User: The target is a CBS domain protein from Rhodospirillales.

Target sequence: MRVAEIMTRDVHFLSPDASVQQAARLMAELDVGALPVGEAADLRGILTDRDVLIRVVAQGRDPATTPVAAVMSSDVLTCTGEEPVEAVLLRMESRQVRRVPVLEEGRVVGMLGARAILAVAGKAAADDGGPGGRGPLR

Starting nanobody, numbered sequentially: QVKLEESGGGLVQAGGSLRLSCAASGSTSSILLMGWFRQAPGKEREFVADILIKKGDPYYADSVKGRFTIYRDNYKNTVYLQMNSLKPEDTAVYYCNAHARGAEPLYWGQGTQVTVSS

Expert: All structures and changes in binding described here are computed, not measured.

User: The binder's L32, in CDR1, rests against target H12, L26 and L30, and its L33 against Q22 and L26. Its Y59, in CDR2, meets target Q21 and R25. Would it bind better or worse after L32K, L33R and Y59D?

Expert: Far worse, by prediction. The variant has no reliable placement on the target. Charges beside the target's leucines are plausibly costly, though the blame cannot be divided among these replacements.

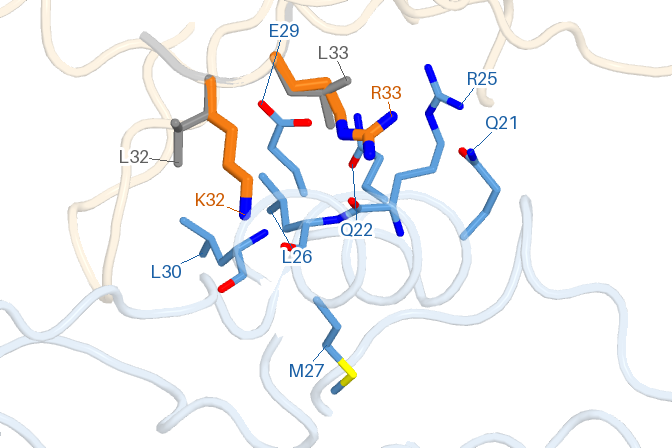
L32K and L33R, overlaid on the earlier pose near target L26 and L30, with old side chains gray, new ones orange and target residues blue. Throughout, dashed lines are the polar contacts of just the one model drawn; the text counts only contacts that most of the models share.

User: The binder's P58 grazes target R25, while H99, in CDR3, contacts target A18, Q22 and L26 and hydrogen-bonds to Q22. Do P58A and H99L leave binding intact?

Expert: No, they are predicted to impair it severely. No dependable pose emerges. Leucine cannot make histidine's side-chain hydrogen bond, and alanine may loosen CDR2, but neither effect is isolated.

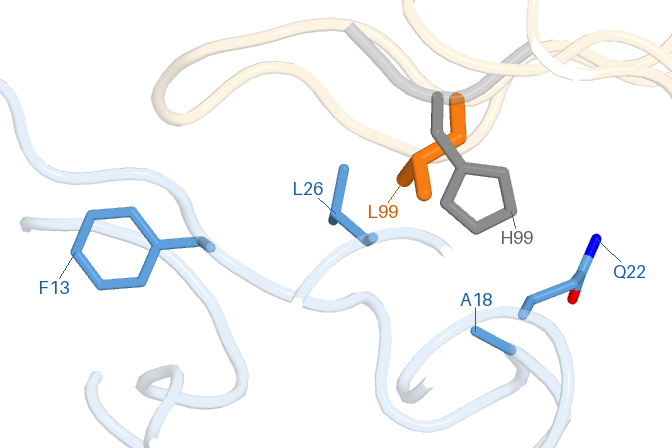
H99L with target F13, A18, Q22 and L26.

User: Would you expect L32M and H99P, both at positions touching target L26, to help the binder engage?

Expert: No, they should greatly hinder engagement. The model cannot settle on a complex. Methionine stays hydrophobic, whereas proline removes a backbone NH and may distort CDR3, although either could be responsible.

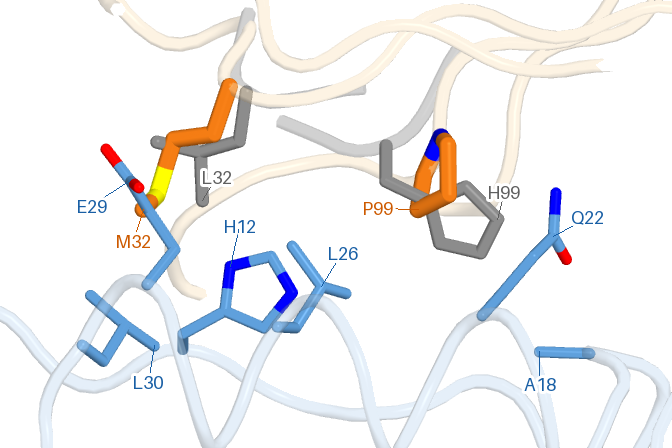
L32M and H99P near target H12, Q22, L26 and L30.

User: The binder's P105, in CDR3, lies against target F13. Is binding better or worse after P105E with P58T, at the edge of target R25?

Expert: Much worse, apparently, and the predicted pose is uncertain. Both loops lose a proline's rigidity, and a charge replaces a nonpolar ring beside F13, so several causes are possible.

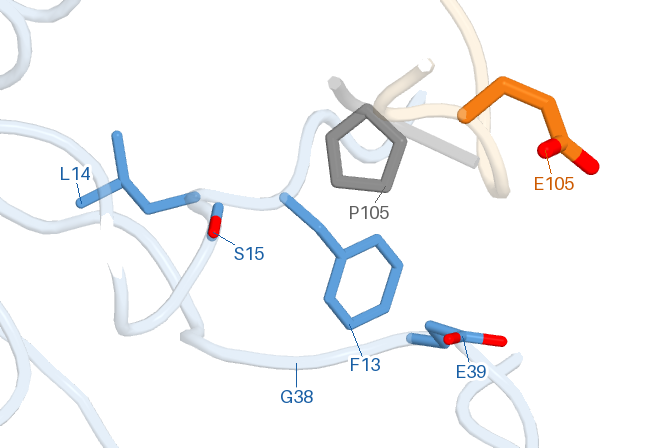
P105E with target F13, L14, S15, G38 and E39.

User: Does Y59Q alone, replacing the binder's ring against target Q21 and R25, leave binding intact?

Expert: No, predicted binding is weaker. The variant finds no convincing pose. Flexible, polar glutamine probably covers the hydrocarbon stretches of those target side chains less well.

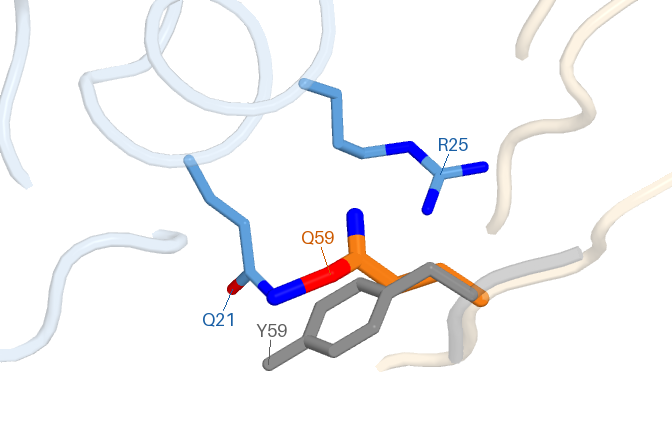
Y59Q with target Q21 and R25.

User: Would you expect P58F to help, where the binder's proline only skims target R25?

Expert: No, it should hinder engagement. With no trustworthy pose, the reason is unclear, though a large aromatic ring may be hard to accommodate here.

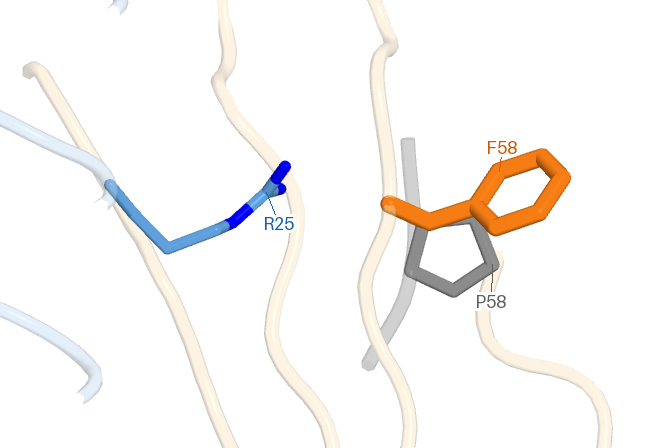
P58F beside target R25.

User: The binder's E104, in CDR3, has no lasting contact with the target. Would it bind better or worse after E104S?

Expert: Better, according to the prediction, so this variant becomes the best design so far. Serine makes no lasting contact here either, so contacts do not explain the gain. Removing a negative charge may suit a site with acidic residues such as target D10 and E39.

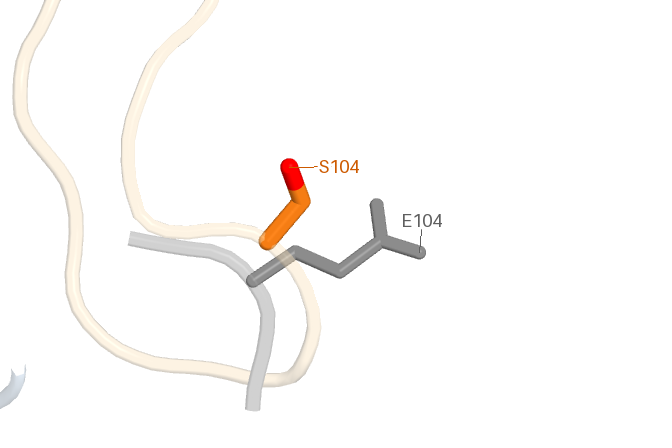
E104S, with no target residue near enough to draw.

User: With E104S carried forward, does L52G leave binding intact? The binder's L52, in CDR2, leans on target R25 and E29.

Expert: No, the computed loss is large. The binder no longer docks reliably. Glycine probably strips away the nonpolar cover for those side chains, which sit a helical turn apart, and may also loosen the loop.

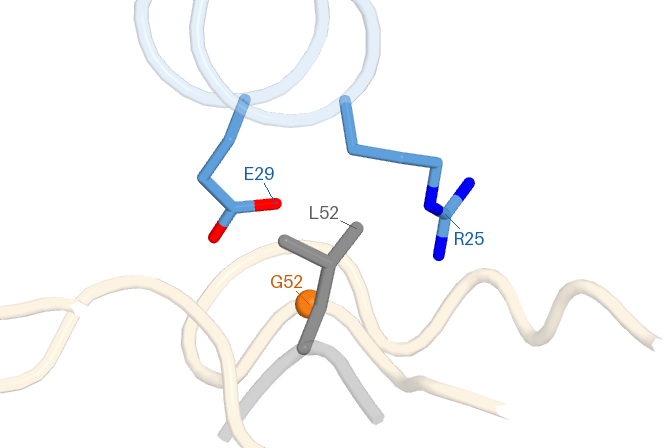
L52G with target R25 and E29.

User: Would you expect Y59P to help at the binder's contact with target Q21 and R25?

Expert: No, it should strongly hinder engagement. Proline still reaches both residues, but the binder's D57 loses its salt bridge to R25. Proline's constrained backbone may disturb this stretch of CDR2.

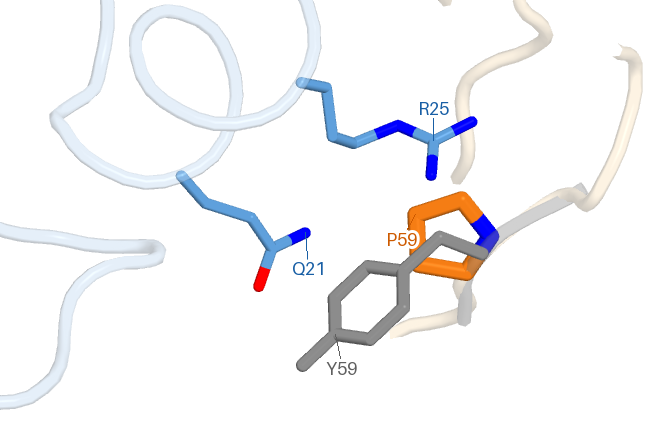
Y59P with target Q21 and R25.

User: The binder's G102, in CDR3, makes no consistent target contact. Is binding better or worse after G102Y?

Expert: Worse, the model suggests. Tyrosine only brushes target D10 and F13, which may not repay the loss of glycine's backbone freedom.

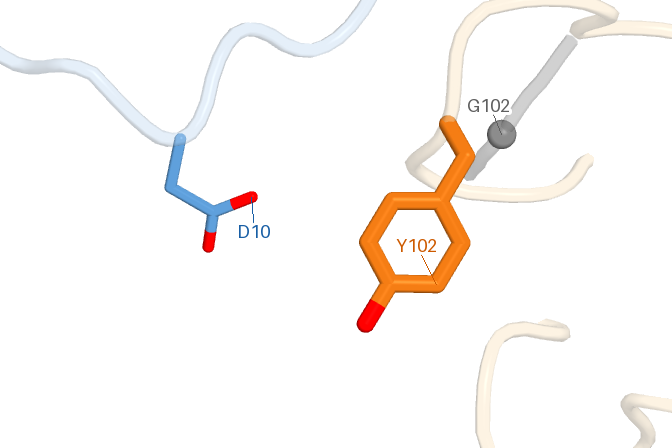
G102Y near target D10.

User: The binder's D57 forms a salt bridge and a backbone hydrogen bond with target R25. Does D57T together with G102Y leave binding intact?

Expert: No, it is predicted to suffer badly, and no credible pose remains. Threonine cannot form the salt bridge, but G102Y is already unfavorable alone, so this does not show what D57T does by itself.

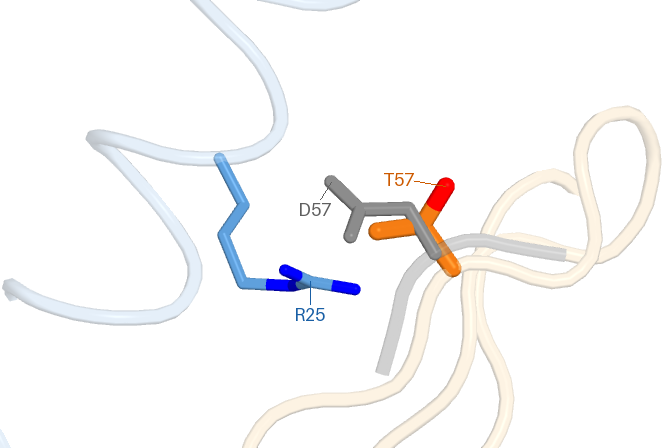
D57T beside target R25.

User: Would you expect H99T to help, replacing the binder's histidine against target A18, Q22 and L26?

Expert: No, it should hinder engagement considerably. Threonine keeps only L26. The binder's N97 gains a hydrogen bond to target Q22, but its D50 loses packing against R25 and its P105 against L14. Threonine's branched, polar side chain may fit poorly here and shift its neighbors.

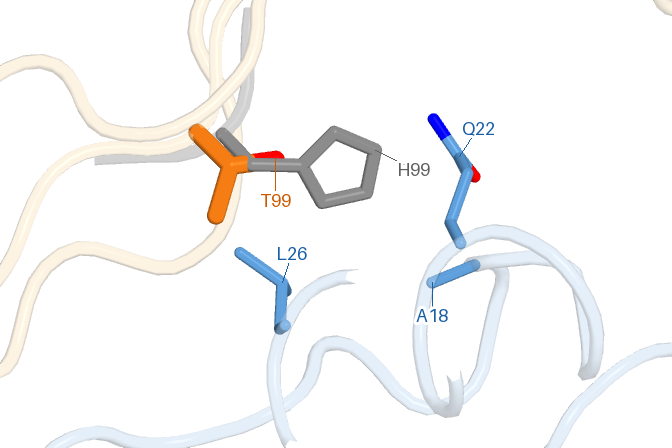
H99T with target A18, Q22 and L26.

User: In the best design so far, I53 has no regular target contact, and P105 lies along target F13, L14 and S15. Better or worse after I53V and P105E?

Expert: Far worse, in the prediction. V53 remains out of contact, and E105 merely grazes S15. The binder's L106 loses S15 too, although its R101 gains packing against target D10. The lost CDR3 contacts make P105E the likelier cause, but it is not tested alone.

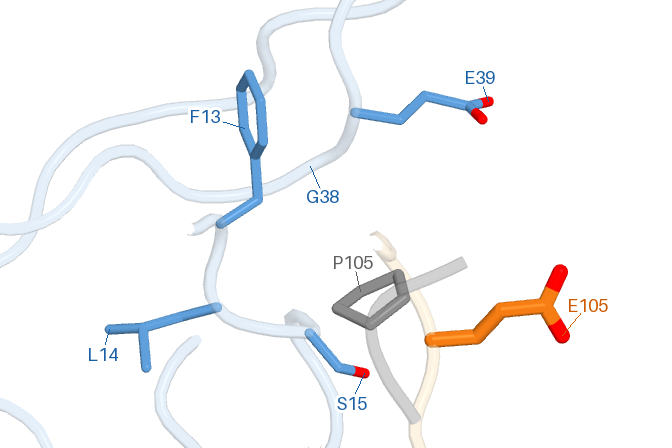
P105E with target F13, L14, S15, G38 and E39.

User: Do P58I and Y59L leave binding intact? The binder's proline skims target R25, and its tyrosine covers Q21 and R25.

Expert: Yes, and they are predicted to improve it, making this the best design so far. Both new residues keep the old contacts. The binder's K54 gains a backbone hydrogen bond to target E29, while its K55 trades a salt bridge with E29 for a hydrogen bond to the backbone of target A28.

Leucine may preserve nonpolar cover that glutamine lacks, without proline's constraint, and CDR2 seems to settle differently. Neither replacement can be credited alone.

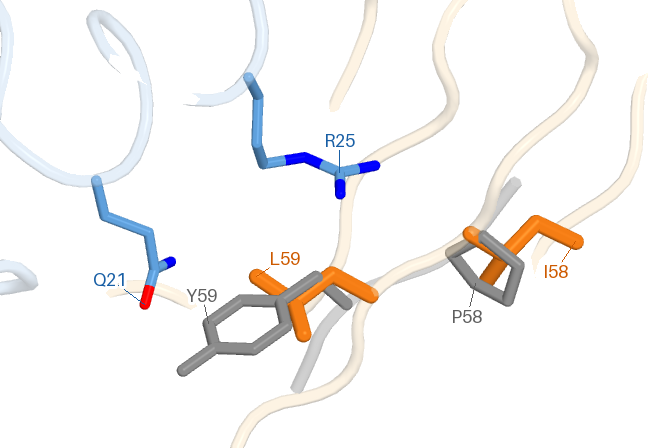
Y59L and P58I with target Q21 and R25.

User: On that design, would you expect D57T, H99A and A100L to help? The binder's D57 has its salt bridge and backbone bond to target R25, H99 hydrogen-bonds to Q22 and touches L26, and A100 makes a backbone hydrogen bond to H12.

Expert: Yes, they should help, and this becomes the best design so far. T57 and L100 keep the backbone bonds, the D57 salt bridge goes, and A99 touches only L26. Binder L32 now reaches target E29, framework F47 meets Q21, and I53 gains a backbone hydrogen bond to E29. Binder F37 loses Q22, D50 loses packing against R25, and K55 loses its bond to A28.

Small alanine may allow a reseating that leucine, proline and threonine at 99 do not, though the background differs and the gain belongs to the set. Evidently, neither the D57 salt bridge nor the H99 hydrogen bond is indispensable.

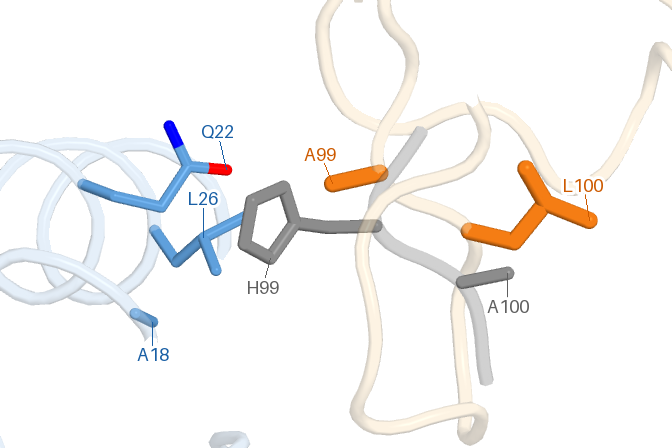
H99A and A100L near target A18, Q22 and L26.

User: The binder's L32 now contacts target H12, L26, E29 and L30, and its L33 contacts L26. Would it bind better or worse after L32F and L33S?

Expert: Much worse, as modelled, so the design stays as it is. The pose becomes unreliable. Phenylalanine may crowd the site while serine gives up hydrophobic contact with L26, but their effects are not separated.

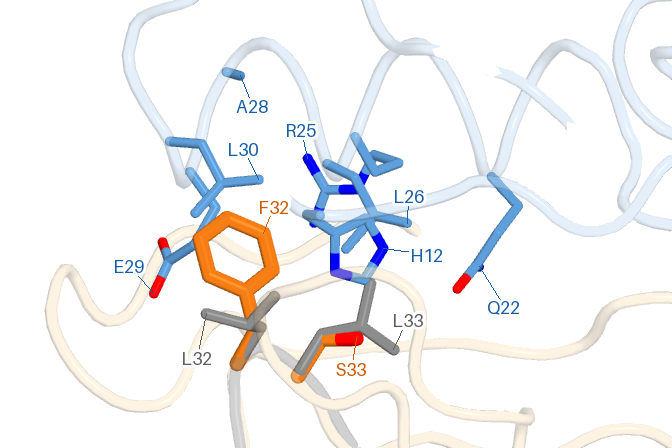
L32F and L33S, overlaid on the earlier pose near target H12, L26, E29 and L30.

User: Which design is best overall?

Expert: The one carrying E104S, D57T, P58I, Y59L, H99A and A100L. It is predicted to bind far better than the start, with a confidently modelled interface.

Final sequence: QVKLEESGGGLVQAGGSLRLSCAASGSTSSILLMGWFRQAPGKEREFVADILIKKGTILYADSVKGRFTIYRDNYKNTVYLQMNSLKPEDTAVYYCNAALRGASPLYWGQGTQVTVSS

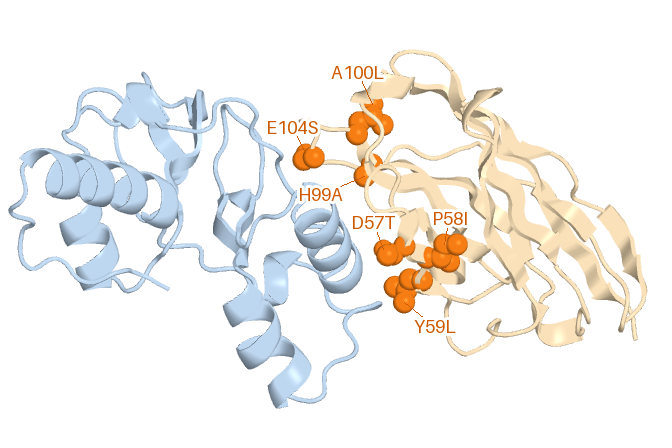
The final complex, with the target pale blue, the binder pale orange and side chains that differ from the start as orange spheres.

User: What does this target want from a binder?

Expert: The predictions favor nonpolar side chains along the target's helix. Binder L32, L33 and a small A99 gather around target L26, L52 covers R25 and E29, and F47 and L59 meet Q21, with L59 also against R25.

Polar contacts surround that core. Binder D50 forms a salt bridge with target R25, K54 and K55 with D31, and R101 with D10. Backbone hydrogen bonds link binder residues 53 to 55 with target E29, 57 with R25, and 100 and 102 with H12. At 104, a small neutral residue is favored over glutamate; in the final model, S104 lies along target F13 to S15 and hydrogen-bonds to the backbone of G38.

The predictions argue against glycine at binder position 52, aromatic bulk at 58 or 102, glutamine or proline at 59, and threonine at 99. They also discourage changing the leucines at 32 and 33 or putting glutamate at 105, though that evidence comes only from combined replacements.